The target is a PH domain-containing protein from Rotaria.

Target sequence: MSNVTSATRMISTNRNIRQRCQLKYSKYGIFNWDKWTEYDCIFCSFIDVNGIQQNQLELHSKYNIHEPNGKIIDLRKLRSVTSIHGDINKNEPKNIIILKINGKRHRFGFDNIYEYNQWKTLLDGVYNSSWDLINKDRPDENTTVNMLYESATGM

Starting minibinder sequence: MTILERDARSLAQLRRDIVELRRLIREAKRSGASGGEIAELERLYRNAVSNYRIVQQWYAKLKQ

Every structure and every effect on binding described here comes from computation, not from measurement.

Problem: What happens when the second helix of the starting binder takes L44R/I54Y?

Solution: The pair is predicted to be deleterious. Binder L44 lies against target A7, T13 and N14, and I54 against target I17. With larger, more polar side chains at both sites, the model cannot place the binder reliably, so neither swap can be judged separately. The starting sequence remains the working design.

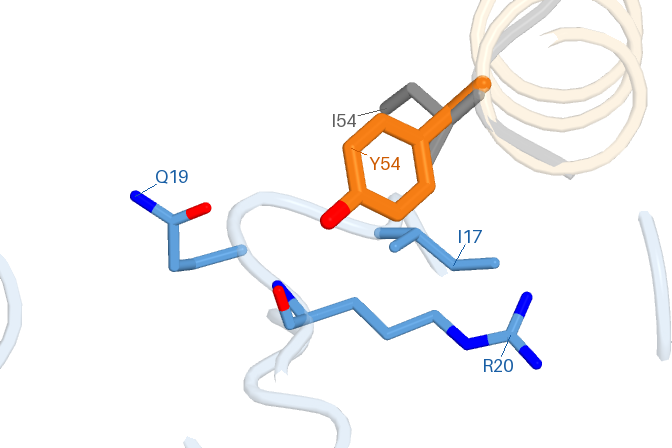
I54Y overlaid on the earlier pose near target I17, Q19 and R20, with the old side chain gray, the new one orange and target residues blue. Each close-up shows one of several predicted models, with close polar atoms joined by dashes; the discussion ignores those that don't recur across predictions.

Problem: How does D7E/E40D, with a swap in each helix, compare with the working design?

Solution: It scores below it. Binder D7 forms a salt bridge with target R20 while sitting near the like charge of target D40, and binder E40 touches target V4. Both swaps preserve charge, yet the binding mode becomes uncertain. The reach of an acidic side chain may matter at one or both sites.

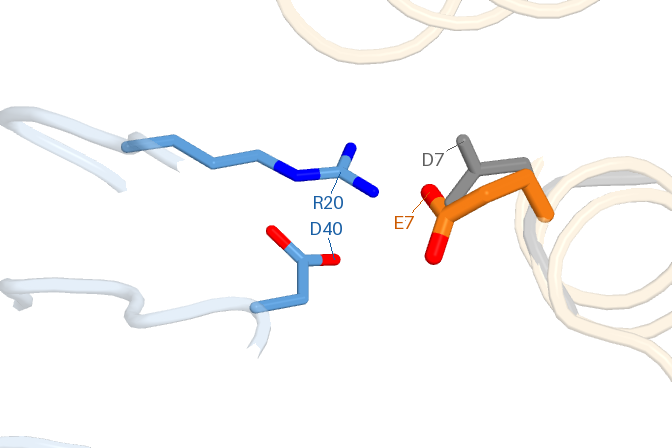
D7E overlaid on the earlier pose, with target R20 and D40.

Problem: What is the effect of R6Y/E40I, again spanning both helices?

Solution: These swaps are expected to hurt. Binder R6 rests against target H60, and binder E40 against target V4. A ring beside histidine and a hydrophobic group beside valine are chemically plausible, but no dependable complex emerges. The old contacts do not explain why.

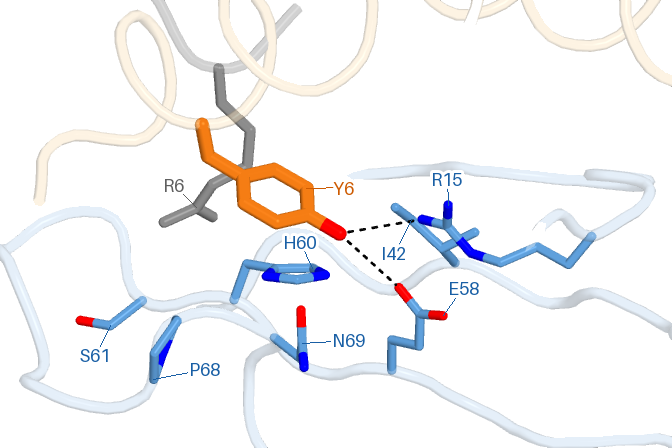
R6Y with nearby target residues, including R15, I42, H60 and S61.

Problem: How does the first helix respond to R6Q/L21S?

Solution: The change is computed to be unfavorable, and the binder's placement is unresolved. Glutamine removes the positive charge beside target H60, while serine replaces a leucine that covers target M10 and T13. Losing that hydrophobic cover is a reasonable suspect, although the candidate does not isolate it.

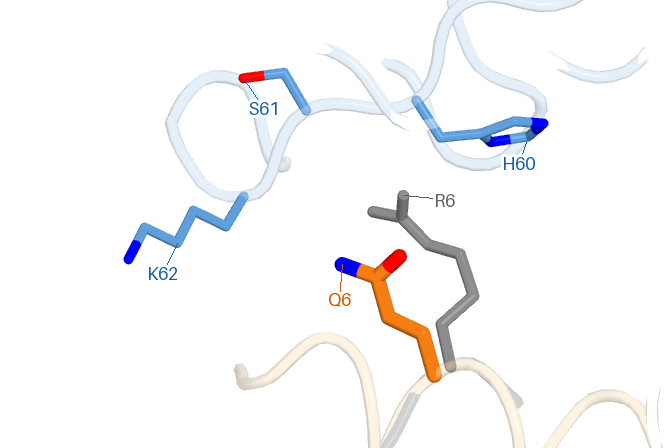
R6Q overlaid on the earlier pose, with target H60, S61 and K62.

Problem: What follows from E40R/N51D in the second helix?

Solution: This candidate scores below the working design, with no trustworthy pose. E40R reverses the charge beside target V4. Binder N51 hydrogen-bonds to the backbone of target S12, R15 and I17, using an amide that can both donate and accept. Aspartate has nearly the same shape but cannot donate, which could leave backbone carbonyls without a partner.

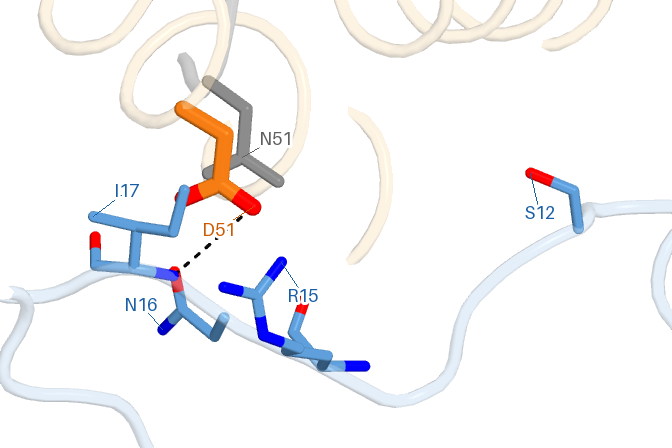
N51D with target S12, R15, N16 and I17.

Problem: What does N51T do as a single swap?

Solution: It is predicted to be deleterious, and the model again fails to settle on a complex. Threonine is polar, but it is shorter and branched, and its hydroxyl probably cannot span the target backbone from S12 to I17 as the amide does. With no accompanying swap, this result points directly to the value of binder N51.

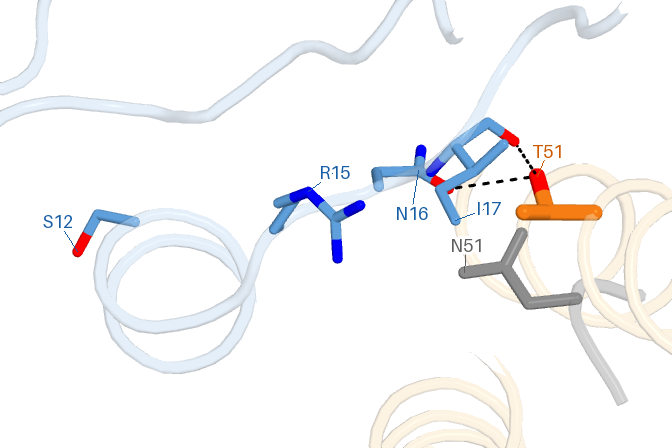
N51T with target S12, R15, N16 and I17.

Problem: How does L24Q/W58F fare, with swaps at opposite ends of the helical pair?

Solution: It is expected to hurt. Binder L24 meets target N3 and A7, while binder W58 lies over target R20 and C21. Glutamine makes the first site more polar, and phenylalanine offers a smaller ring at the second. Either could weaken the packing, but the pose is too uncertain to tell.

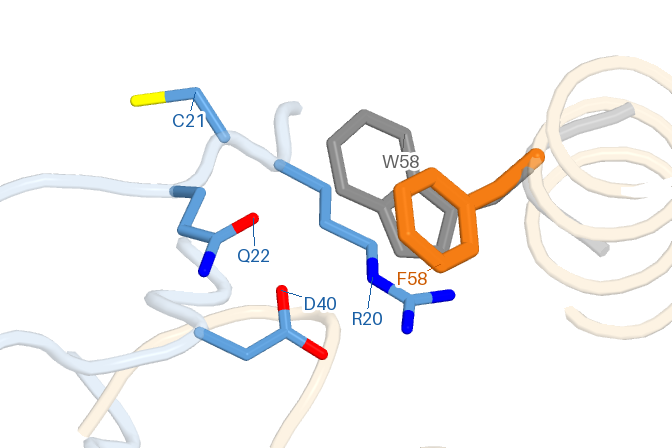
W58F overlaid on the earlier pose, with target R20, C21, Q22 and D40.

Problem: What comes of S10E/V55I, with a swap in each helix?

Solution: The pair is predicted to be beneficial. Binder S10 has no lasting contact, whereas E10 forms a salt bridge with target R15. Binder V55 only grazes target I17, and the extra carbon of isoleucine brings it into proper contact. Binder R6 also gains contact with target I65, though it now approaches the like charge of target R20. Charge pairing and fuller packing may both contribute, and this candidate becomes the working design.

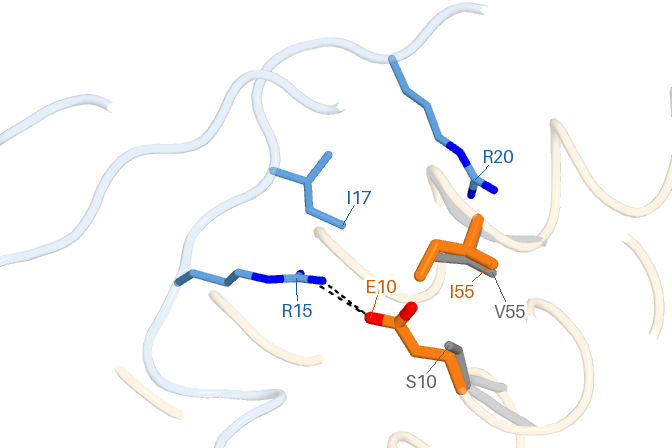
S10E and V55I with target R15, I17 and R20, the old binder overlaid on the new pose.

Problem: What does I54Y/L62E do toward the end of the second helix?

Solution: It scores above the working design and is carried forward. Binder I54 touches only target I17, while Y54 extends across I17, Q19 and R20 and hydrogen-bonds to the R20 backbone. A ring tipped with a hydroxyl seems suited to this partly polar strand. Binder L62 has no steady partner, but E62 forms a salt bridge with target R20. Binder R6 loses its contact with target I65. I54Y also appears in the unfavorable L44R/I54Y candidate, so its effect may depend on the surrounding sequence.

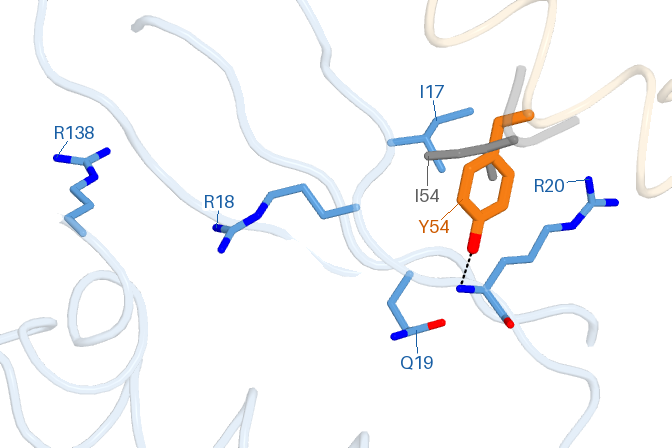
I54Y with target I17, R18, Q19, R20 and R138.

Problem: What is the result of N51D/I55T, a helical turn apart?

Solution: The pair is computed to be strongly unfavorable, leaving no reliable binding mode. Aspartate takes away the donor that binder N51 offers the target backbone, and threonine puts a hydroxyl where binder I55 meets hydrophobic target I17. The result agrees with the earlier swaps of N51, although I55T may add to the loss.

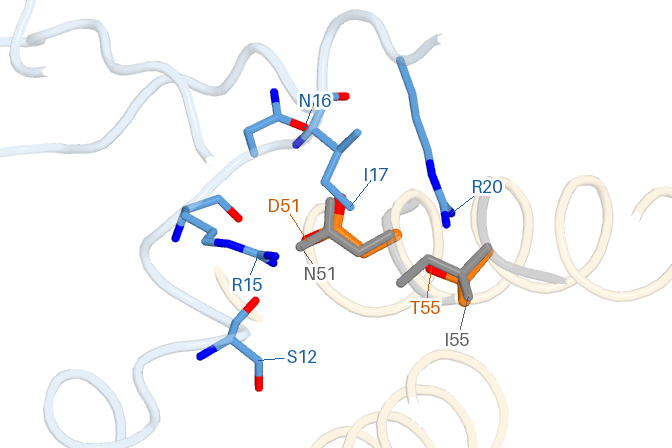
N51D and I55T overlaid on the earlier pose, with target S12, R15, N16, I17 and R20.

Problem: How does R6Y/L21F, placing aromatic rings on the first helix, turn out?

Solution: It scores far below the working design. Binder R6 now forms a salt bridge with target D40 and touches H60, despite lying near target R20. Tyrosine cannot keep that charge pairing, and phenylalanine may be too bulky where binder L21 meets target T13. Both explanations are tentative because the candidate cannot be placed with confidence.

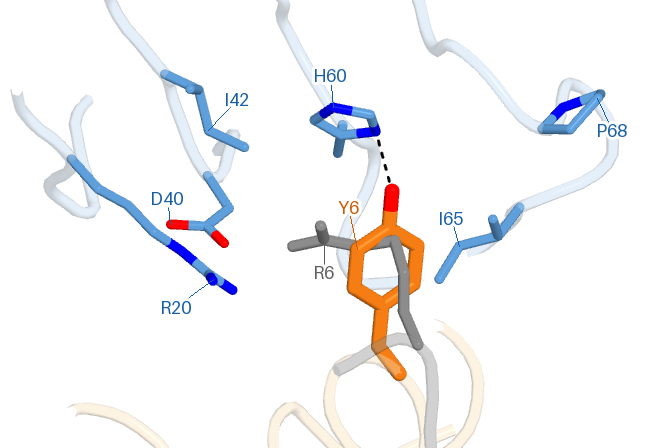
R6Y with nearby target residues, including R20, D40, H60 and I65.

Problem: What happens with E10M/L44F, one swap in each helix?

Solution: The swaps are expected to hurt. Binder M10 has no steady contact, so the salt bridge to target R15 disappears. Binder F44 keeps leucine's contacts with target T13 and N14 but touches T8 instead of A7. Elsewhere, binder M1 gains contact with target I65, while binder I3 leaves target D40 and binder E62 loses its bridge to target R20. The added hydrophobic surface apparently does not make up for these losses.

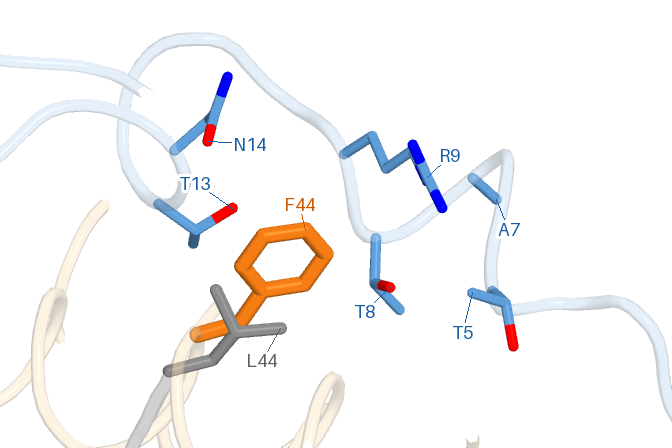
L44F with target T5, A7, T8, R9, T13 and N14.

Problem: What does D7P/Q13Y do in the first helix?

Solution: It is predicted to be highly deleterious, with no well-defined complex. Proline removes the salt bridge from binder D7 to target R20 and, lacking a backbone NH, tends to disrupt helices. Binder Q13 only brushes target S12, and there may be little room there for tyrosine. Proline is the more obvious suspect, but the swaps are not separated.

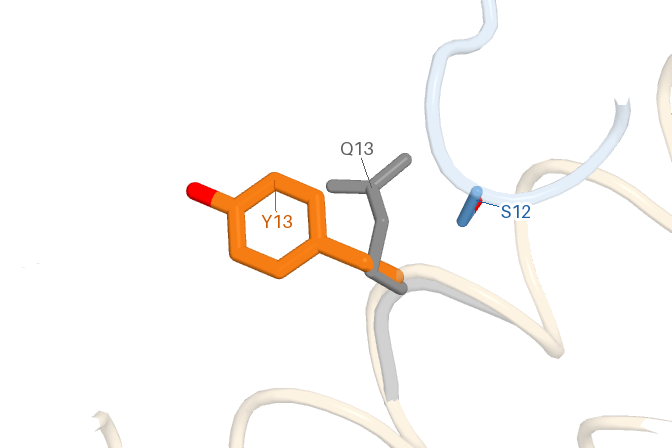
Q13Y overlaid on the earlier pose, with target S12.

Problem: How does I55W/W58K in the second helix compare?

Solution: It scores far below the working design, and its placement is uncertain. Tryptophan may crowd the spot where binder I55 fits against target I17. Lysine replaces the broad ring covering target R20 and C21 and could bring a positive charge next to that arginine. A tryptophan one turn earlier does not appear to compensate.

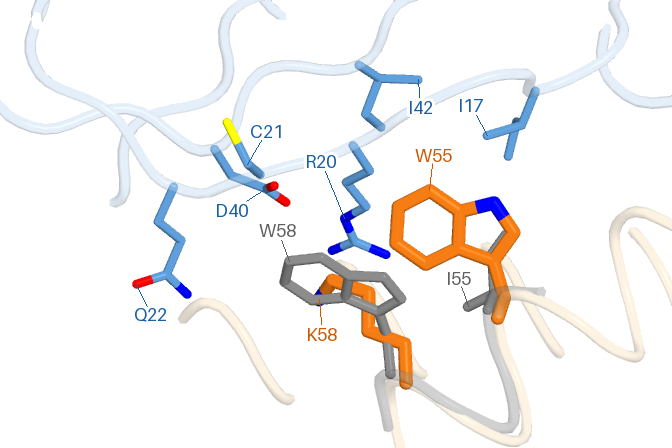
I55W and W58K overlaid on the earlier pose, with target residues including I17, R20 and C21.

Problem: What is the effect of a leucine in each helix, R6L/E40L?

Solution: The effect is computed to be very unfavorable, and no credible pose results. Leucine cannot reproduce the salt bridge from binder R6 to target D40, and any extra packing of binder L40 against target V4 fails to rescue the candidate. This resembles R6Y/E40I, which also removes both charges, though neither candidate shows which position matters more.

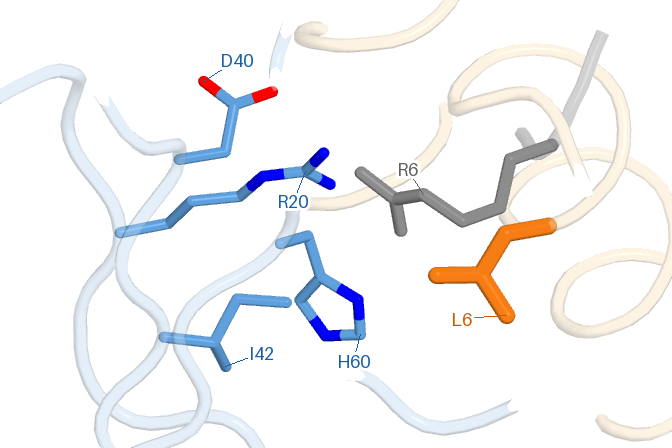
R6L with target R20, D40, I42 and H60.

Problem: What does L44R do by itself in the second helix?

Solution: It is predicted to be strongly beneficial and joins the working design. Binder R44 keeps leucine's packing against target A7, T13 and N14, and adds hydrogen bonds to T13 and to the backbone of A7 and M10. Binder L24 also gains contact with target S6. Arginine seems to suit this site because its hydrocarbon stem packs while its tip donates to exposed oxygens. The unfavorable L44R/I54Y candidate lacks E10, I55 and E62, so the benefit may rely on support elsewhere in the interface.

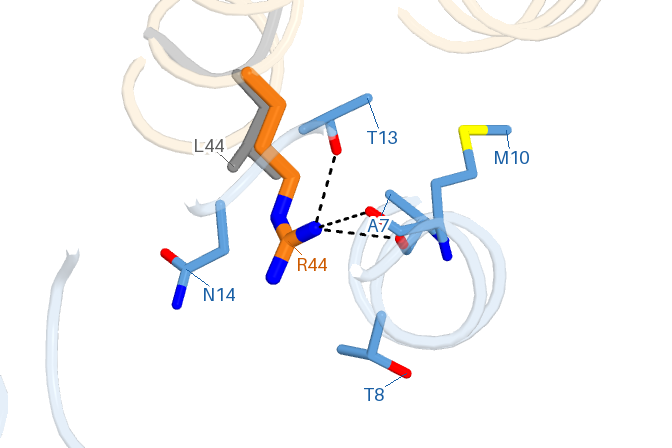
L44R with target A7, T8, M10, T13 and N14, the old binder overlaid on the new pose.

Problem: What follows from I3N/N47Y, with a swap in each helix?

Solution: The pair is expected to hurt badly. Binder I3 touches target D40, and binder N47 hydrogen-bonds to the target T13 backbone while lying against R15 and N16. Neither replacement holds a steady contact, and the binder shifts. Binder D17 and R43 lose their hydrogen bonds to target S12 and N14, respectively, and R44 loses its packing against target T13. Tyrosine may be too large for this close approach to the backbone, although I3N could share responsibility.

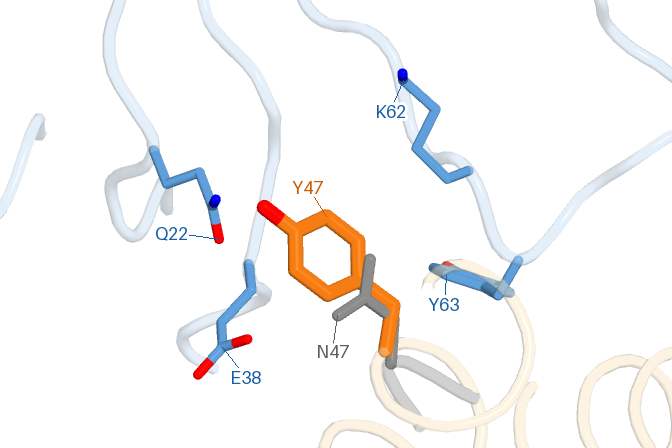
N47Y with target Q22, E38, K62 and Y63, the old binder overlaid on the new pose.

Problem: How does the binder respond to glutamine at both sites in E10Q/R44Q?

Solution: The candidate scores far below the working design and has no dependable pose. Binder Q10 lacks the charge that pairs with target R15. Binder Q44 is shorter than arginine and has fewer donors to offer target A7, M10 and T13. Polarity alone seems insufficient at one or both positions.

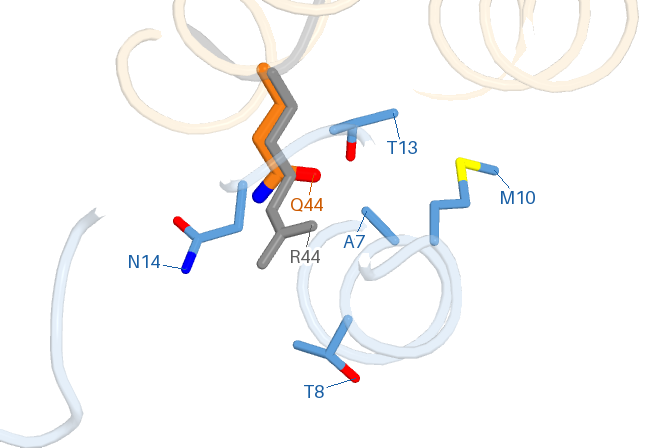
R44Q overlaid on the earlier pose, with target A7, T8, M10, T13 and N14.

Problem: What does M1V do at the binder's N-terminus?

Solution: It is predicted to be roughly neutral, and the working design keeps M1. The methionine only skims target I65, and valine has no steady partner. Binder D7 comes near the like charge of target D40, L24 loses contact with target S6, and E62 loses its bridge to target R20. Since the outcome hardly changes, those lost contacts may be secondary.

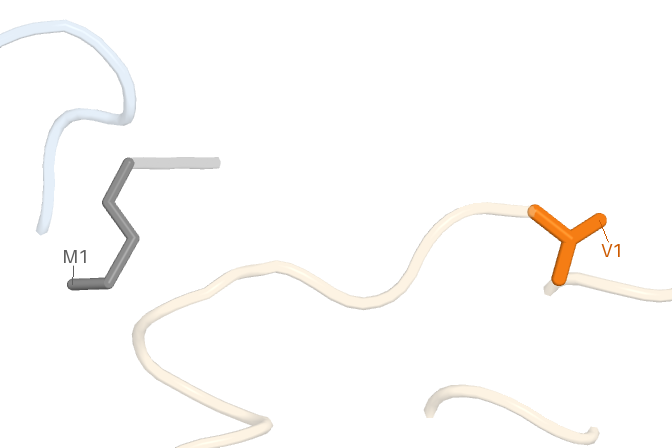
M1V with the old binder overlaid on the new pose and no target residue close enough to draw.

The best design overall carries S10E/L44R/I54Y/V55I/L62E. It scores far above the starting binder, and its interface is predicted with confidence.

Final sequence: MTILERDARELAQLRRDIVELRRLIREAKRSGASGGEIAELERRYRNAVSNYRYIQQWYAKEKQ

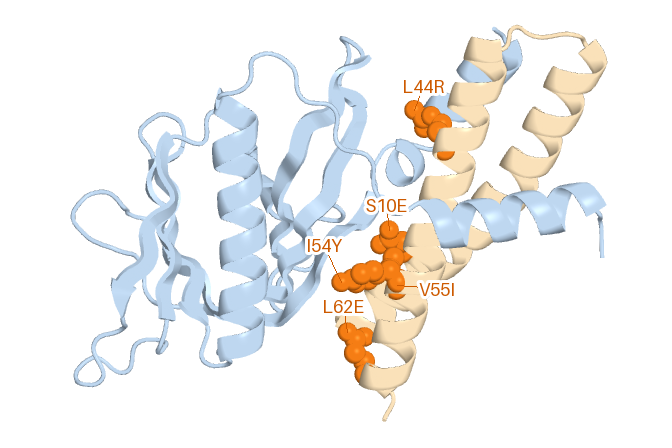
The final complex, with the target pale blue, the binder pale orange and the side chains that differ from the start as orange spheres.

The predictions favor a binder that hydrogen-bonds to the target backbone from A7 to I17. Binder position 44 does best with the long reach and donors of arginine, and position 51 with the compact amide of asparagine. These have the clearest support, from single swaps. Binder N47, R43 and D17 extend the network to target T13, N14 and S12.

Around this polar center, the predictions favor fitted packing: binder L21 against target M10 and T13, L24 and L41 along the target's N-terminal helix, I55 against target I17, and the rings of Y54 and W58 over the strand from I17 to C21. Acidic side chains at binder positions 7, 10 and 62 pair with target R20 and R15, though the bridge from E62 appears the most dispensable. Support for these positions comes from paired swaps or modelled contacts alone.

The same predictions argue against replacing binder N51, stripping the charges from R6 and E40 together, or putting proline in the first helix. They also suggest caution with large rings at binder positions 21, 44, 47 and 55, and with smaller or more polar replacements for L21, L24, I55 and W58.